# Side-chain replacements in a minibinder against YtrA

A lone cysteine sits on a helix of YtrA, an HTH-type transcriptional repressor from Bacillota, with charged and hydrophobic neighbours on the surrounding turns. This protein is the target of a 64-residue helical minibinder.

Target sequence: MEPIQVAGITFRLDPGKPLYEQIVDQVQGALARGDVNLNERLPSVRELAQLLKVNPNTVMRAYQDLERGGLLMTYRGQGTFTTDKPEPVERLKQDLACRAIAQLVTEMRRLGFSREQALTLFEEVKWS

Starting binder sequence: VDLSKLTDTELMYQMLFELDEVAGNERKMRRTMRAFRKEYRRRGQEDMYQRVKKGFLALYRANQ

All structures and binding outcomes here are computed, so experiments might show something different. Each variant is made from the current lead, the best design so far, and compared with it. The starting design is the first lead.

## Leu16→Phe

Leu16 lies in the binder's first helix. The starting design has no reliably modelled position on YtrA, so its contacts are unknown. Is the Leu16→Phe variant predicted to be a stronger binder than the current lead?

Result: No, weaker in the prediction. The larger, aromatic side chain leaves the placement uncertain, and no contact explains the decline.

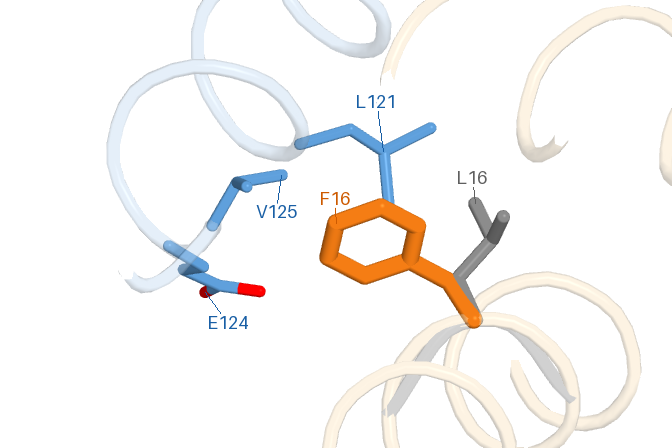
Leu16→Phe with the old binder overlaid on the new pose, showing the old side chain in gray, the new one in orange, and target Leu121, Glu124 and Val125 in blue. In every panel, a dashed line is a polar contact in that particular model; the text counts only contacts that most of the models share.

## Leu16→His

The same binder leucine gives way to a polar ring. What is the predicted binding outcome of Leu16→His?

Result: A reduction in computed binding, with no dependable pose. Both rings rank below leucine, which may reflect a preference for an aliphatic side chain here.

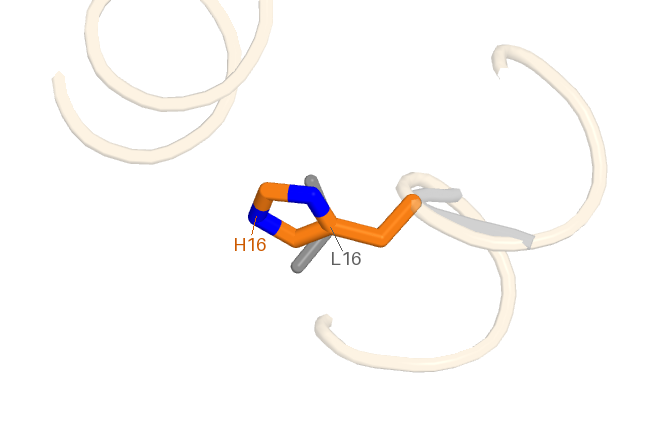
Leu16→His with the old binder overlaid on the new pose and no target residue near enough to draw.

## Tyr13→Asn

Binder Tyr13, its partners undefined, sits one turn earlier in the first helix. Does Tyr13→Asn reduce the binder's predicted affinity for the target?

Result: Yes, modelled affinity falls. The complex remains unresolved, though a short amide plausibly offers less packing surface than an aromatic ring.

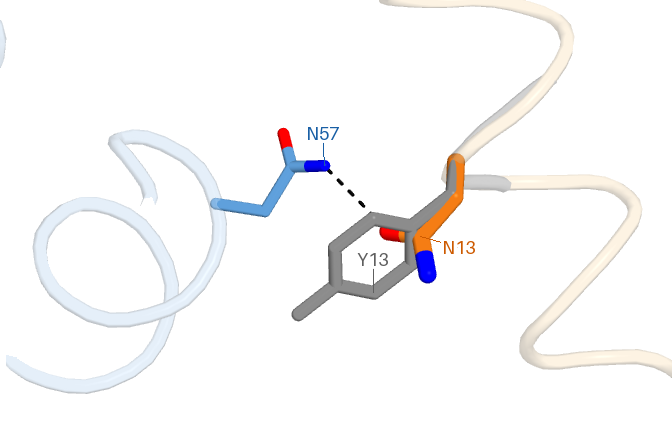
Tyr13→Asn beside target Asn57, with the old binder laid onto the new pose.

## Tyr13→Gln/Met48→Leu/Phe56→Tyr

A longer amide at binder position 13 comes with two conservative replacements in the third helix, all at positions without assigned contacts. Which better describes this variant in the prediction: a stronger binder than the current lead, or a weaker one?

Result: A weaker one, as modelled, and still without a clear docking position. Losing the ring at 13 may again matter, but the three effects cannot be separated.

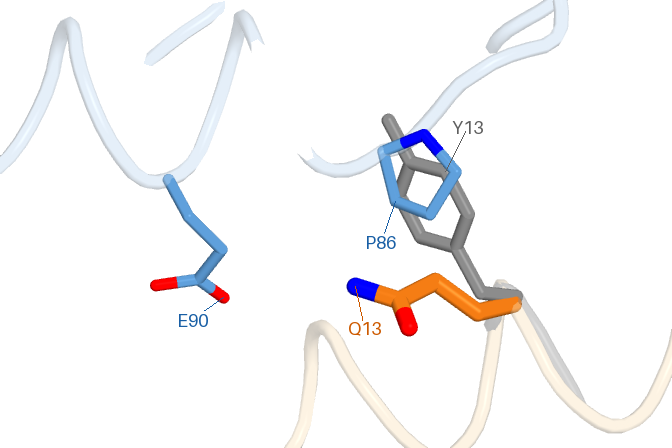
Tyr13→Gln near target Pro86 and Glu90, with the old binder superimposed on the new pose.

## Gln14→Val/Arg51→Met/Ala62→Ser

Binder Gln14 in the first helix and Arg51 in the third become hydrophobic, while Ala62 gains a hydroxyl. None has known partners in the lead. Is this combination tolerated without loss of predicted affinity?

Result: No, computed affinity is lost. With no trustworthy pose, the cost cannot be traced to any one replacement.

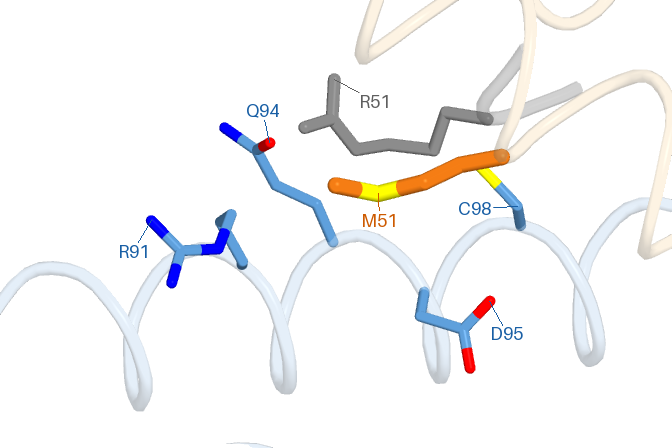
Arg51→Met with target Arg91, Gln94, Asp95 and Cys98.

## Phe17→Ile/Arg51→Tyr/Gly55→Ala

The binder's first helix loses a ring at 17, while its third gains a ring at 51 and a methyl group at 55. The original contacts are undetermined. Is this variant expected to bind more strongly than the current lead?

Result: No, it is predicted to be weaker. Its placement is also doubtful, so contacts offer no explanation.

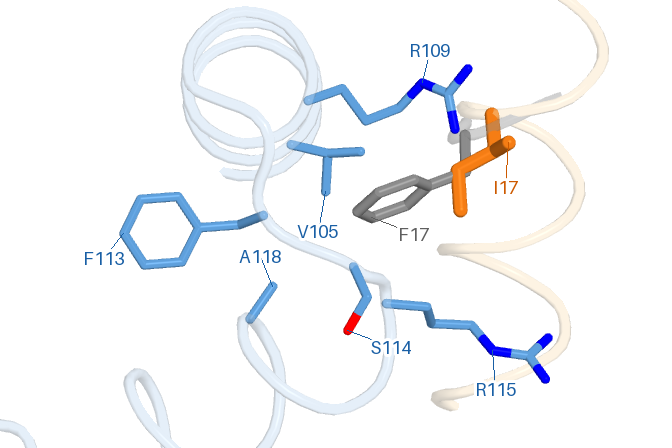
Phe17→Ile among target Val105, Arg109, Phe113, Ser114, Arg115 and Ala118.

## Met12→Phe/Tyr13→His/Asp20→Trp

Three residues of the binder's first helix, none with established contacts, receive new ring-bearing side chains. What is the predicted binding outcome?

Result: A reduction in modelled binding, with no settled pose. Added bulk, the lost negative charge or the more polar ring at 13 could each contribute.

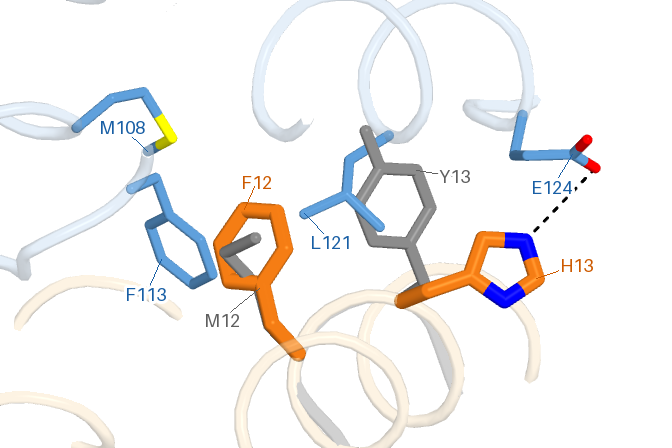
Tyr13→His and Met12→Phe with target Met108, Phe113, Leu121 and Glu124, the old binder overlaid on the new pose.

## Gln14→Glu

Binder Gln14, whose partners are still unknown, keeps its shape but takes on a negative charge. Does Gln14→Glu reduce predicted affinity?

Result: Yes, it lowers the computed affinity. The neutral amide appears preferable in this background, although the geometry is too uncertain to say why.

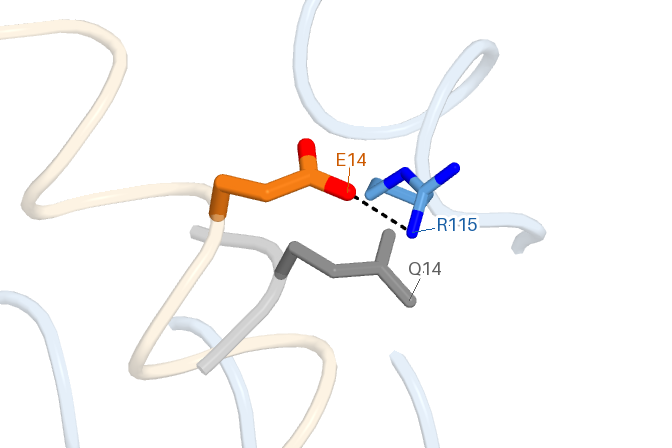
Gln14→Glu beside target Arg115.

## Leu16→Asp

A short, charged side chain takes the place of binder Leu16, which has no defined contacts in the lead. Is this variant better described as a stronger or a weaker predicted binder?

Result: A weaker predicted binder, again without reliable placement. Leucine outranks phenylalanine, histidine and aspartate, suggesting that both its shape and its hydrophobicity matter. The starting design remains the lead.

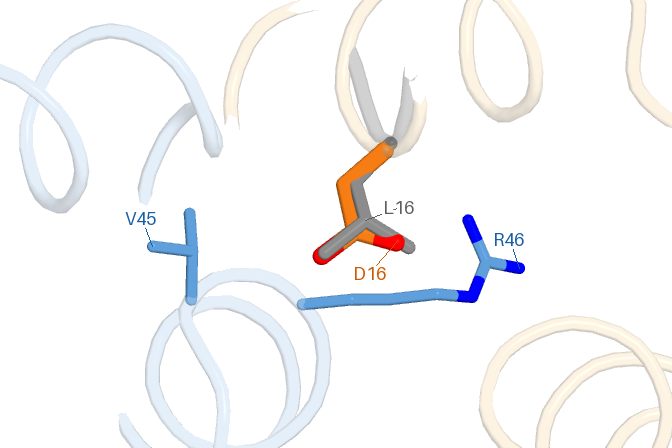
Leu16→Asp near target Val45 and Arg46, with the old binder laid onto the new pose.

## Leu59→Val

Leu59, in the binder's third helix and without known partners, is shortened by one carbon. Is Leu59→Val tolerated without loss of predicted affinity?

Result: Yes, and predicted affinity even improves greatly. The binder now adopts a well-defined pose, with Val59 resting against target Ala102 and Gln103. A compact side chain probably lets the helices approach where leucine would crowd them. This variant becomes the current lead.

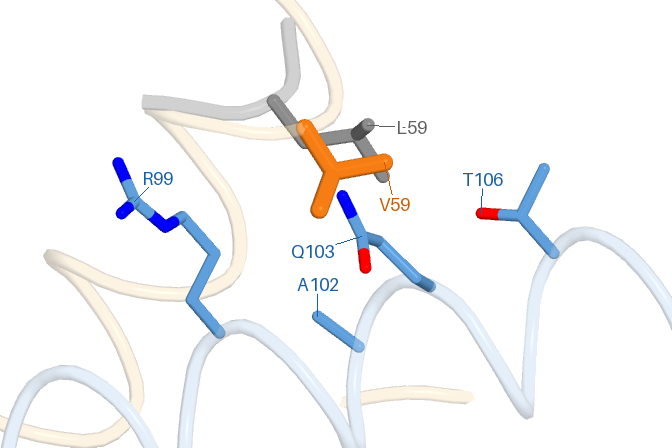
Leu59→Val with target Arg99, Ala102, Gln103 and Thr106.

## Met33→Phe/Arg51→His/Ala58→Asp

Met33, in the binder's second helix, has no consistent target contact. In the third helix, Arg51 lies against target Gln94, Asp95 and Cys98, forming a salt bridge with Asp95, and Ala58 touches target Arg99. Is this variant a stronger predicted binder than the current lead?

Result: Yes, stronger as modelled, and all three replacements are carried forward. His51 meets target Arg91, Gln94 and Cys98 and hydrogen-bonds to Asp95. Asp58 adds a salt bridge to its contact with target Arg99, while Phe33 has no steady partner on YtrA.

Binder Lys54 loses its salt bridge to target Asp95 and sits near the like charge of Arg99. The new polar pairings may outweigh these costs, but no single replacement can take the credit.

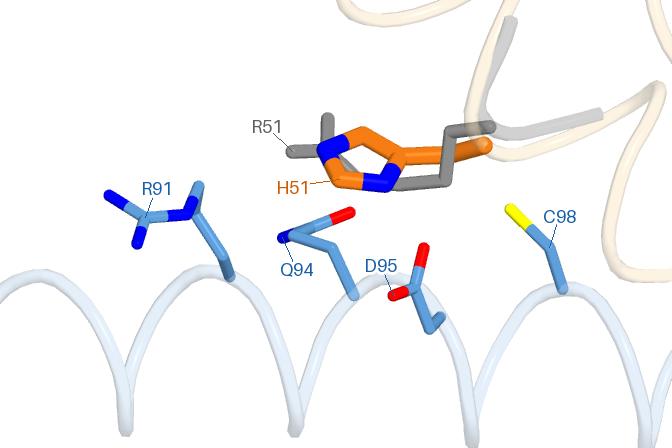
Arg51→His with target Arg91, Gln94, Asp95 and Cys98.

## Met48→Ser/Lys54→Asn/Gly55→Ala

Along the binder's third helix, Met48 grazes target Gln94 and Cys98, Lys54 leans on target Asp95 near Arg99, and Gly55 skims target Cys98, Arg99 and Ala102. What is the predicted binding outcome of replacing all three?

Result: A large reduction in computed binding, and the defined pose is lost. One possibility is that alanine's methyl group obstructs a close approach that glycine allows. Both variants containing Gly55→Ala fare worse, but neither isolates it, and shortening residues 48 and 54 could also be responsible.

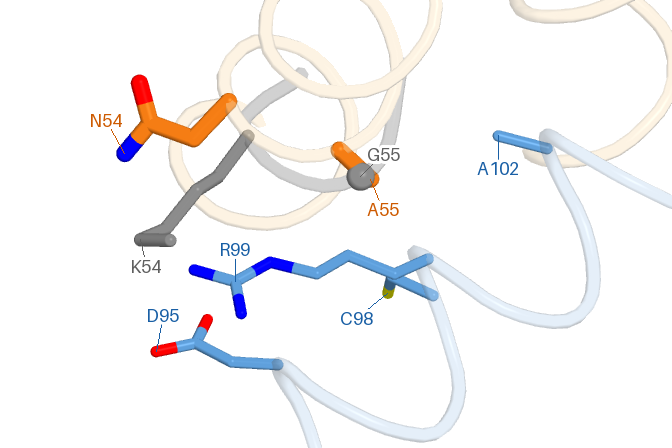
Gly55→Ala and Lys54→Asn with target Asp95, Cys98, Arg99 and Ala102.

## Val52→Ser

Val52, in the binder's third helix, only brushes target Cys98. Does Val52→Ser reduce predicted affinity?

Result: Yes, modelled affinity drops. Serine makes the same faint contact, so the interface does not explain the loss. A small polar residue may support the binder's own helical packing less well.

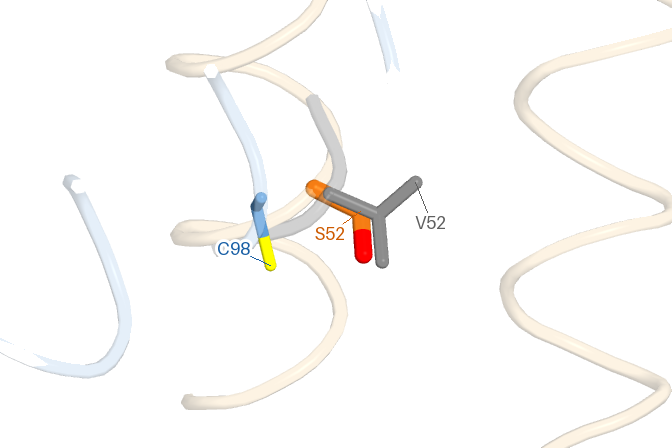
Val52→Ser beside target Cys98.

## Met12→Ala

Met12 reaches from the binder's first helix to target Ile101. Which better describes the Met12→Ala variant as modelled: stronger than the current lead, or weaker?

Result: A weaker predicted binder. Ala12 keeps no steady hold on the target, and binder Asp20 also loses its packing against target Thr106. Methionine's long, nonpolar chain probably covers Ile101 and helps seat the rest of the helix.

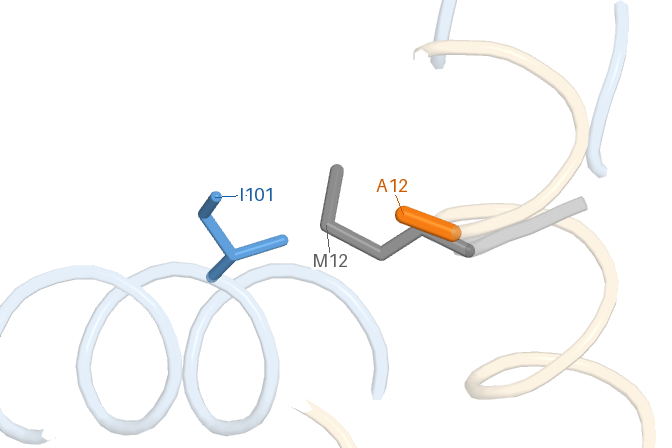
Met12→Ala beside target Ile101.

## Thr32→Ile

Thr32 sits in the binder's second helix and makes no lasting contact with YtrA. Is Thr32→Ile tolerated without loss of predicted affinity?

Result: Yes, with computed affinity about unchanged. Isoleucine finds no steady target partner either, which likely explains why the extra hydrophobicity adds nothing. The lead keeps threonine.

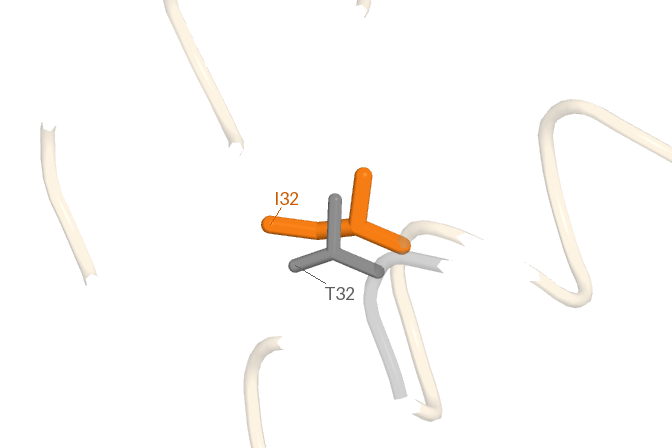
Thr32→Ile, with no target residue close enough to show.

## Tyr13→Phe

In the current lead, binder Tyr13 nestles among target Ile101, Val105, Leu119 and Phe122. The replacement removes only its hydroxyl. Is the Tyr13→Phe variant predicted to be a stronger binder?

Result: Yes, stronger in the prediction, and it becomes the current lead. Phe13 keeps those contacts and adds target Ala118, while binder Glu10 now touches target Leu119. This nonpolar patch probably favors a ring with no hydroxyl to bury. That fits the poorer variants with asparagine, glutamine or histidine here, although they lack defined poses and only asparagine is tested alone.

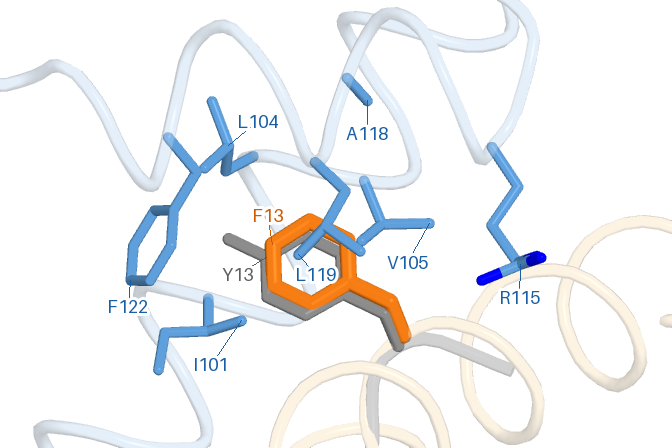
Tyr13→Phe among target Ile101, Leu104, Val105, Arg115, Ala118, Leu119 and Phe122.

## Val52→Ile

Binder Val52, in light contact with target Cys98, grows by one carbon. What is the predicted binding outcome of Val52→Ile?

Result: No meaningful shift in modelled binding, so valine stays. Isoleucine also just grazes Cys98. Together with the serine variant, this suggests that position 52 benefits from a nonpolar side chain but gains nothing from the extra carbon.

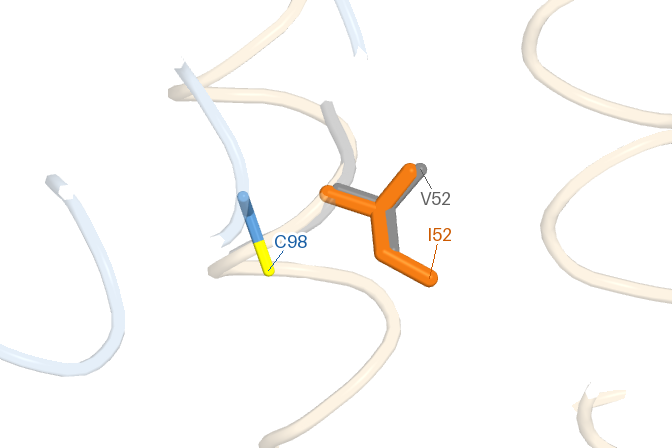
Val52→Ile beside target Cys98.

## The overall best design

The best design carries Tyr13→Phe/Met33→Phe/Arg51→His/Ala58→Asp/Leu59→Val. It is predicted to bind far better than the start, through a confidently modelled interface.

Final binder sequence: VDLSKLTDTELMFQMLFELDEVAGNERKMRRTFRAFRKEYRRRGQEDMYQHVKKGFLDVYRANQ

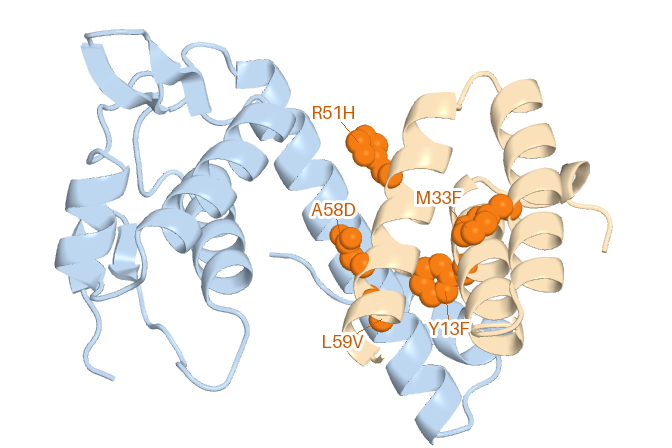
The whole final complex, with the target in pale blue, the binder in pale orange and side chains that differ from the start as orange spheres.

## What YtrA wants from a binder

The predictions favor a first helix that covers the target's hydrophobic patch with sizeable nonpolar side chains. Binder Met12 reaches Ile101, Phe13 spans Ile101, Val105, Ala118, Leu119 and Phe122, Leu16 meets Ile101, Ala102 and Val105, and Phe17 lies among Val105, Arg109, Ser114, Arg115 and Ala118. Polar residues line the edge: binder Gln14 hydrogen-bonds to target Arg115, and binder Asp20 hydrogen-bonds to target Thr106 and forms a salt bridge with Arg109.

On the third helix, the clearest predicted preference is for compact valine at 59, facing target Ala102 and Gln103. Histidine at 51 opposite target Asp95 and aspartate at 58 opposite target Arg99 are favored as part of a group with Phe33. Keeping a nonpolar residue at 52 is supported directly, and keeping glycine at 55 more tentatively.

The predictions disfavor polar side chains at binder positions 13, 16 and 52, a ring at 16, alanine at 12 and the longer leucine at 59. Glutamate at 14 also fares worse, at least in the starting design.